Designing a minibinder against GldH

The target is the gliding motility lipoprotein GldH from Bacteroidota: MRHLQKNVLFWLAAGSLWLASFSCTTIDLYEKSVAVPGHAWQNTYQPSFTFTIKDTGSAYQVFLVLRHNDKYNFNNIYVNLHTKQPGQDSAQTARYDLTLATNEKGWLASGMDDIYEHRISLTPTGQDFYFKKPGDYTFAIEQIMRENPLKNVLNVGLRLEKKQ

The starting binder is: QPEDEEELREFQEEFAEALEEAMKAGGKEGEELIEEIMKEFKEKYPHLPIPQMMHQMMFMMMFQQ

Modelled complex:
Amino acid sequence: MRHLQKNVLFWLAAGSLWLASFSCTTIDLYEKSVAVPGHAWQNTYQPSFTFTIKDTGSAYQVFLVLRHNDKYNFNNIYVNLHTKQPGQDSAQTARYDLTLATNEKGWLASGMDDIYEHRISLTPTGQDFYFKKPGDYTFAIEQIMRENPLKNVLNVGLRLEKKQ
Amino acid sequence: QPEDEEELREFQEEFAEALEEAMKAGGKEGEELIEEIMKEFKEKYPHLPIPQMMHQMMFMMMFQQ
């Protein structure tokens, strides 16, 4: 008769889950960036960011974070985004042409001390985006400009926000 | 109002279909298709921010599976 054993194992497993919940970092806000060595972004330097999604019922905004100085020579940046979802063996890749400045407005980001930080939304502003799978996601960012190394880039990052 | 909604829906259907085909092709062929899609849709929908909408829709497609 193992009835008492099963009850004790159930409460121990439940207790472990509670302790793990206290120890786990949940993503309400994820923001991480890395420095670009020598402020010269080699196309072989592909910063990688891993985050965990536990709440597939909440909407998120996803941003690329790019920090550059006033000597950056282009109005845009071409990147490949390499993404790996939970349970995938290989990354999916998509090419992006991201606008950083226009002739009318200049830099689209605010600057301080001639350093500009862009938060470029990968997700639609007028639509809710949901991660469909819980687990670990990896995003890697590859610059694919014709200039290599791409000069005057200081930091590259990823930011996730829970929408409102 | 209904015309605006129908135009938006026609745009979304055409754009999604074209982007899906380009993503399946991949490589240099896929890149060339993306450039052609960009040019075509900018001409057809000059009032829309086509580059921004394209990369956001491509992002959505990667996560719709």

Every structure described here, and every gain, loss or tie, is a computed estimate rather than a measurement.

Does H55D+F63M in the binder improve recognition of the target? Yes, predicted recognition improves greatly, and this variant becomes the incumbent, the design on which further substitutions are made. Both positions lie on helix 3. Asp55 keeps the histidine's contact with target Tyr96 and adds a hydrogen bond to the backbone of target Asp97. Met63 sits where phenylalanine did, among target Thr83, Gln85, Phe129, Phe131, Tyr137 and Phe139, and takes over from binder Met62 a backbone hydrogen bond to Gln85. Flexible methionine may fit this aromatic pocket more comfortably, but either substitution could be responsible.

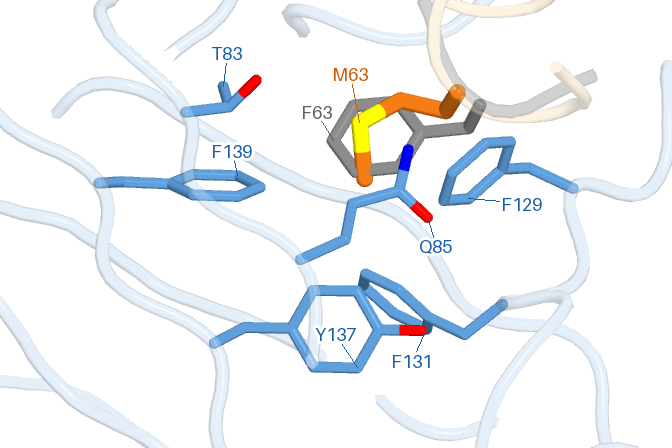
F63M beside target Phe129, Phe131, Tyr137 and Phe139, with the old side chain gray, the new one orange and target residues blue. Here and below, any dashes link polar atoms that lie close in one sampled model; some don't hold up in repeat predictions, and the text doesn't count them.

Does Q52N+M62S+Q65H favour binding or disfavour it? The prediction strongly disfavours it, and the variant has no reliable placement on the target. In the incumbent, Gln52 and Gln65 only graze the target, whereas Met62 lies across target Thr83, Gln92, Thr93 and Ala94. Serine is probably too small and polar to cover that strand surface.

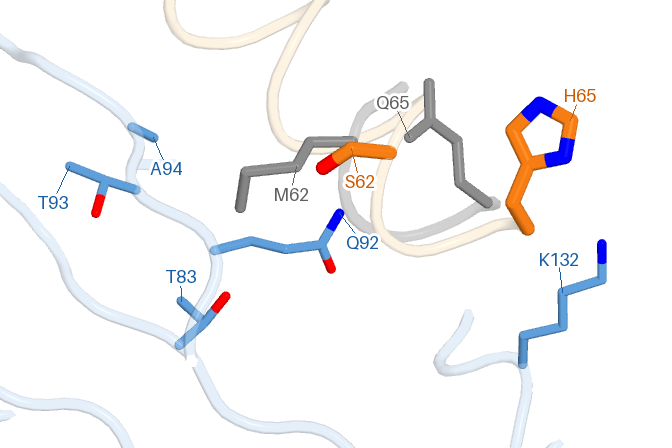
M62S and Q65H, laid onto the earlier design's pose, near target Thr83, Gln92 and Ala94.

How does Q52S+M60R+Q64L stack up against the incumbent? It falls far behind in predicted binding, with no dependable bound arrangement. Binder Met60 normally rests on target Pro124 and Phe129, a nonpolar patch that may not welcome charged arginine. Leucine at 64 also cannot reproduce the glutamine's side-chain hydrogen bond to the backbone of target Tyr130.

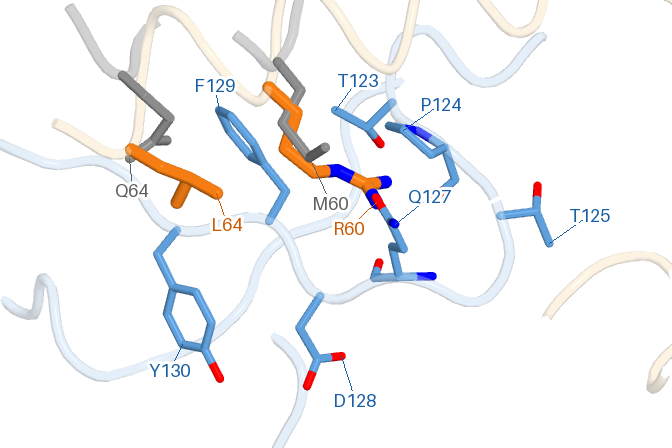
M60R and Q64L, laid onto the earlier design's pose, near target Pro124, Phe129 and Tyr130.

If we introduce L8Y+F59I+M63Y, does binding go down? Yes, it is predicted to drop sharply, and the binder's position becomes uncertain. Binder Leu8 is peripheral, but Phe59 nestles among target Leu81, Ala94, Tyr96, Thr123, Phe129 and Phe139. Isoleucine may underfill that site, while a rigid, hydroxyl-bearing tyrosine may crowd the pocket that holds binder Met63.

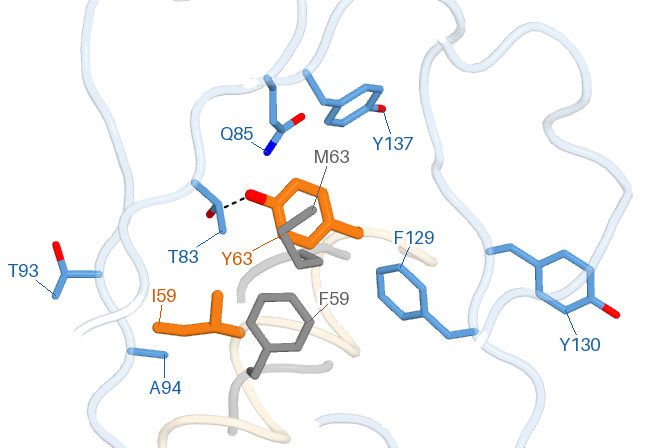
M63Y and F59I with target Thr83, Gln85, Ala94, Phe129 and Tyr137.

Is L8S+D55Y bad news for binding? No, the prediction is about neutral, and the incumbent stays. Binder Ser8 gives up only a glancing contact with target Thr125. Tyr55 preserves the aspartate's contact with target Tyr96 and its hydrogen bond to the backbone of target Asp97, and also leans against Asp97. A negative charge therefore seems dispensable at 55.

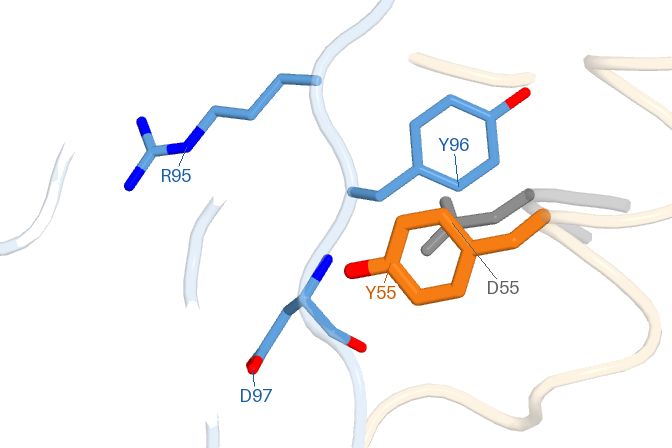
D55Y with target Arg95, Tyr96 and Asp97.

Does Q12R+M38K lose or gain affinity relative to the incumbent? It gains predicted affinity, and both substitutions are carried forward. On helix 1, Gln12 had a hydrogen bond to the backbone of target Thr125; the longer Arg12 bonds to the backbone of target Gly126 and lies against Gln127. Position 38, on helix 2, makes no lasting contact before or after. The new hold on the loop is a plausible cause, although putting a charge at 38 could also contribute.

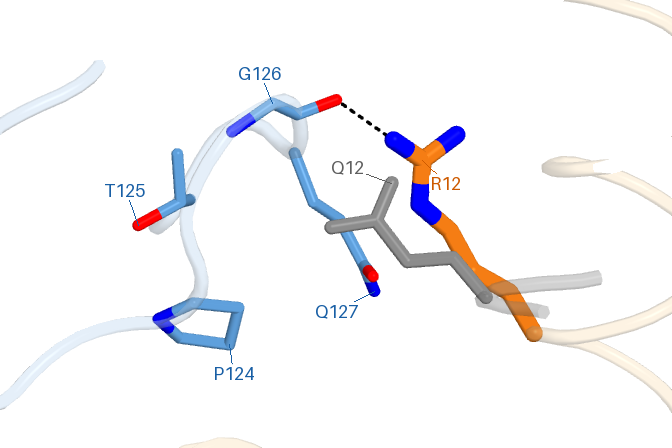
Q12R with target Pro124, Thr125, Gly126 and Gln127.

Does F59E+M62Y confer improved recognition? No, modelled recognition worsens greatly, and no convincing complex emerges. Glutamate would put a charge where binder Phe59 meets target Leu81, Phe129 and Phe139, and burying an unpaired charge is usually costly. Tyrosine may also follow the target's strands less easily than binder Met62 does.

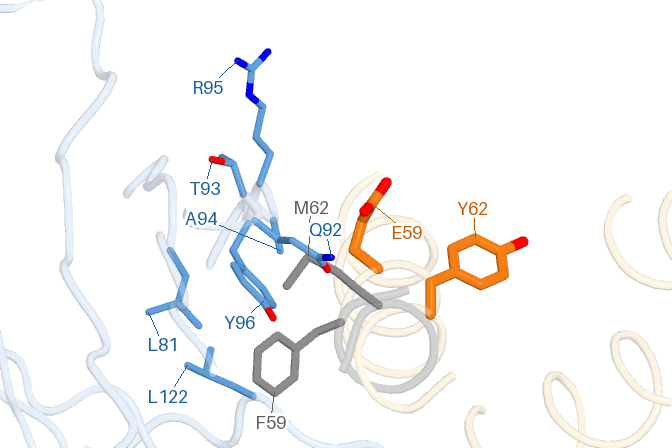
F59E and M62Y with target Leu81, Gln92, Ala94 and Tyr96.

Does Q52S+D55Q favour binding or disfavour it? It disfavours predicted binding. The incumbent's Gln52 now makes a hydrogen bond to target Thr99, which the shorter serine loses. Binder Gln55 retains the contact with target Tyr96 and the bond to the Asp97 backbone. That points toward position 52, although binder Phe59 and Met62 also shift their contacts.

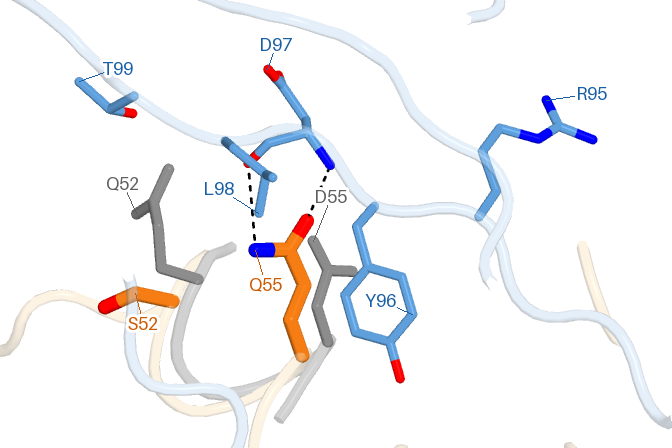
D55Q and Q52S with target Tyr96, Asp97 and Thr99.

How does F59I+M63Y compare with the incumbent on binding? It is predicted to be far behind, again without a settled position on the target. This time binder Leu8 is untouched, so the pair alone is enough to do the damage. Disturbing both residues that meet target Phe129 and Phe139 is the likely reason, though their shares cannot be separated.

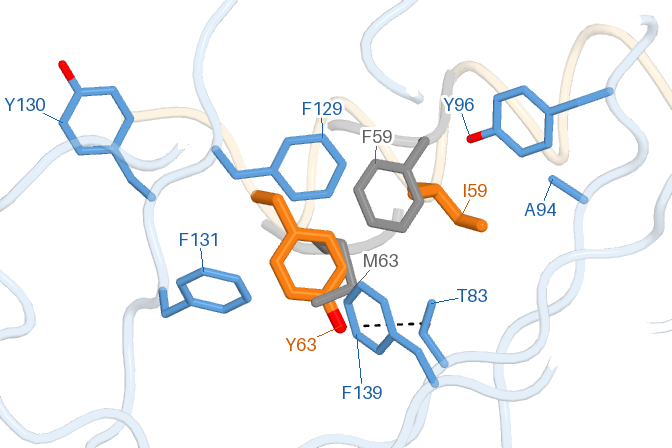
M63Y and F59I with target Tyr96, Phe129, Phe131 and Phe139.

If we introduce F11Q+M63L, does binding go down? Yes, computed binding drops. Binder Leu63 still touches target Thr83, Gln85, Phe129 and Phe139, but loses Phe131, Tyr137 and the backbone hydrogen bond to Gln85. Branched leucine seems to lack methionine's reach. Position 11 has no stable target contact in either form, though removing its ring might affect the binder's own fold.

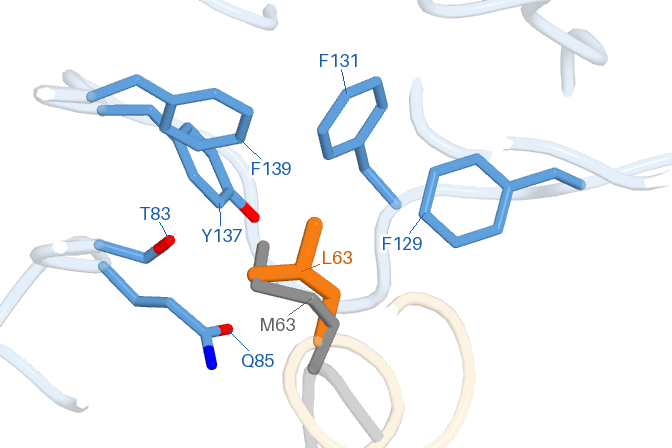
M63L with target Gln85, Phe129, Phe131, Tyr137 and Phe139.

Is M57L+M60Y+M62F bad news for binding? Yes, predicted binding suffers badly. Binder position 57 remains marginal, and Tyr60 keeps target Pro124 and Phe129 but loses Gln127. Binder Phe62 gains a backbone hydrogen bond to target Gln85 as Met63 loses its own, yet of its former packing partners it retains only target Ala94. Rigid rings may mould to these surfaces less well than methionines.

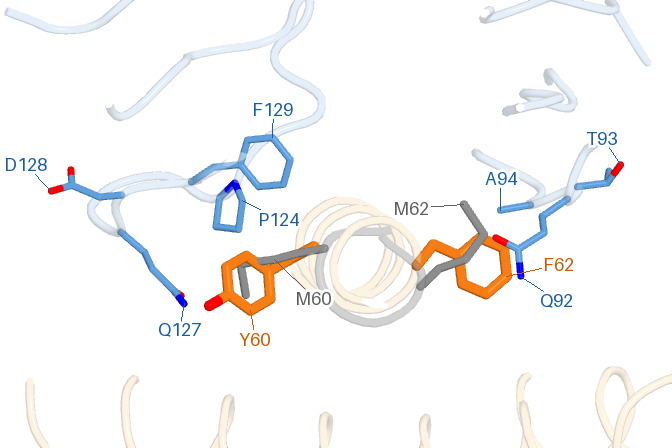
M62F and M60Y with target Gln92, Ala94, Pro124 and Phe129.

Does M23L+M60F+M63L lose or gain affinity? It loses a great deal of predicted affinity. Binder position 23 makes no steady contact either way. Phe60, like tyrosine before it, loses target Gln127, while Leu63 misses target Phe131, Tyr137 and Phe139 and the bond to Gln85. Binder Phe59 also parts from target Phe129, suggesting a looser fit across the aromatic cluster.

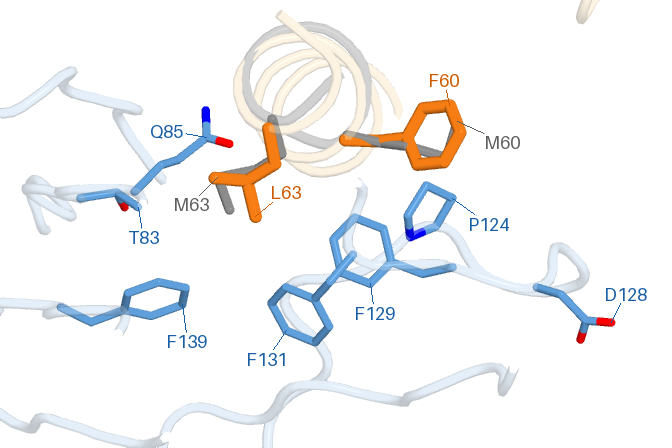
M63L and M60F with target Pro124, Phe129, Phe131 and Phe139.

Does Q56Y+M63T improve recognition of the target? No, predicted recognition is much worse, and the binder cannot be placed with confidence. Binder Gln56 lies along target Leu122, Thr123 and Pro124 and hydrogen-bonds to the backbone of Ser121 and Thr123. Tyrosine is unlikely to copy that amide's geometry, and threonine is probably too short for the pocket around binder position 63.

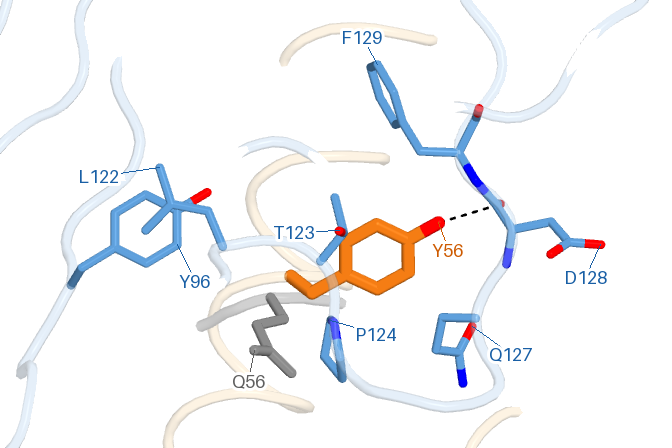
Q56Y with target Leu122, Thr123 and Pro124.

Does I37L+P51G favour binding or disfavour it? It favours predicted binding and becomes the incumbent. Neither position holds a target contact before or after, so the effect appears indirect. Helix 2 now engages the target: binder Glu31 meets target Thr93, binder Glu35 rests against target Arg95, and binder Lys38 hydrogen-bonds to that arginine's backbone. Meanwhile binder Phe59 loses target Ala94, and Met63 loses its bond to target Gln85. Reshaping a helix 2 side chain or removing a rigid proline from helix 3 may let the helices settle differently.

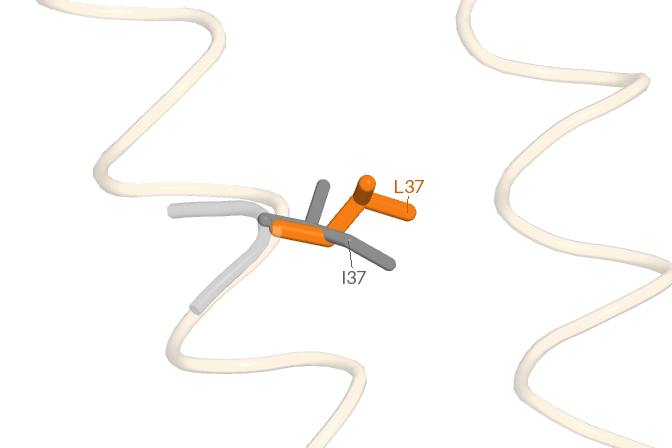
I37L, with the old binder laid onto the new pose and no target residue close enough to draw.

How does E7A+E20K+M58N stack up against the incumbent? It comes out ahead in predicted binding, and all three substitutions are kept. Positions 7 and 20 on helix 1 make no steady target contact in either form. Binder Met58 brushed target Thr93 and Ala94, and Asn58 brushes Ala94 and Arg95. The backbone hydrogen bond to target Gln85 passes from binder Met62 back to Met63. These small shifts do not clearly explain the gain.

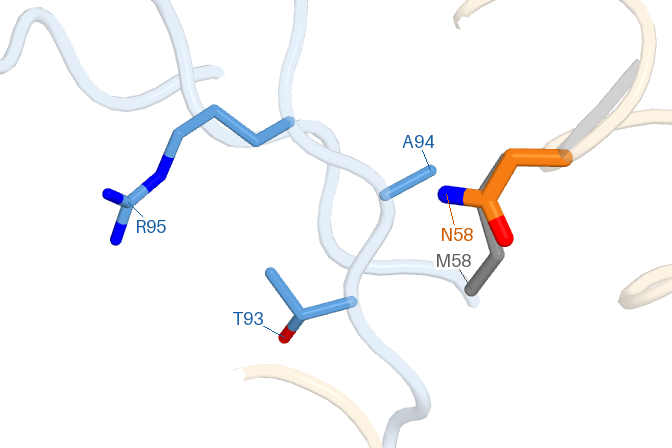
M58N with target Thr93, Ala94 and Arg95.

If we introduce D55T+F59R, does binding go down? Yes, it is expected to drop steeply, and no trustworthy bound position remains. Like glutamate earlier, arginine brings a charge to the largely nonpolar site of binder Phe59, suggesting that neither sign suits it. Threonine at 55 might also lose the bond to the backbone of target Asp97.

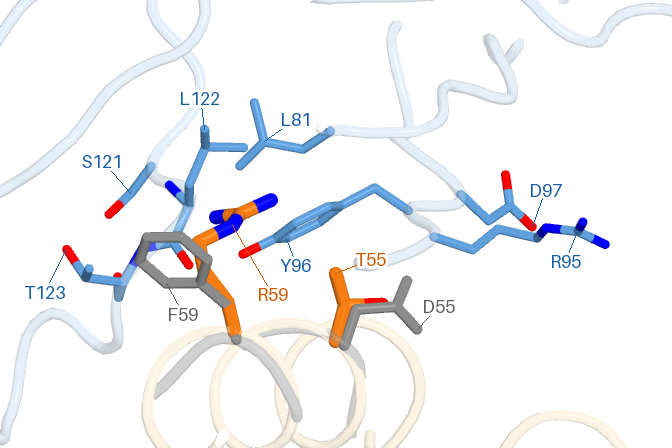
F59R and D55T, laid onto the earlier design's pose, near target Leu81, Tyr96 and Asp97.

The best design overall carries E7A+Q12R+E20K+I37L+M38K+P51G+H55D+M58N+F63M. Its interface is confidently modelled, and it is predicted to bind far better than the starting binder. Its sequence is: QPEDEEALREFREEFAEALKEAMKAGGKEGEELIEELKKEFKEKYPHLPIGQMMDQMNFMMMMQQ

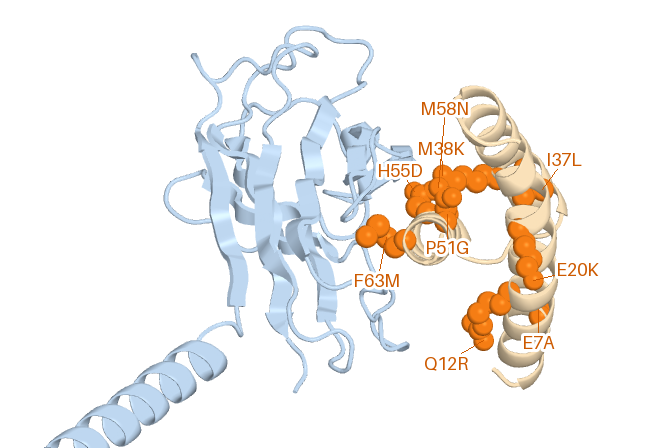
The whole final complex, with the target pale blue, the binder pale orange and side chains that differ from the start as orange spheres.

Against GldH, the predictions favour a helix that lays nonpolar side chains around target Phe129 and its neighbours. Binder Phe59 supplies a ring against target Leu81, Tyr96 and Phe139, while Met63 supplies a long, flexible chain reaching target Phe131 and Tyr137. Methionines at 60 and 62 cover the flanking loop and strands. Because substitutions always came in groups, each of these preferences is an inference.

Around that centre, the predictions favour polar side chains that bond to the target's backbone: binder Gln56 to target Ser121 and Thr123, Gln64 to target Tyr130, and Asp55, for which tyrosine seems an acceptable replacement, to target Asp97. Binder Glu31, Glu35 and Lys38 extend the interface onto target Thr93 and Arg95. The changes to avoid, on these predictions, are a charge or a smaller side chain at 59, a branched or aromatic residue at 63, rings at 60 or 62, arginine at 60, serine at 62, and loss of the glutamines at 52, 56 and 64.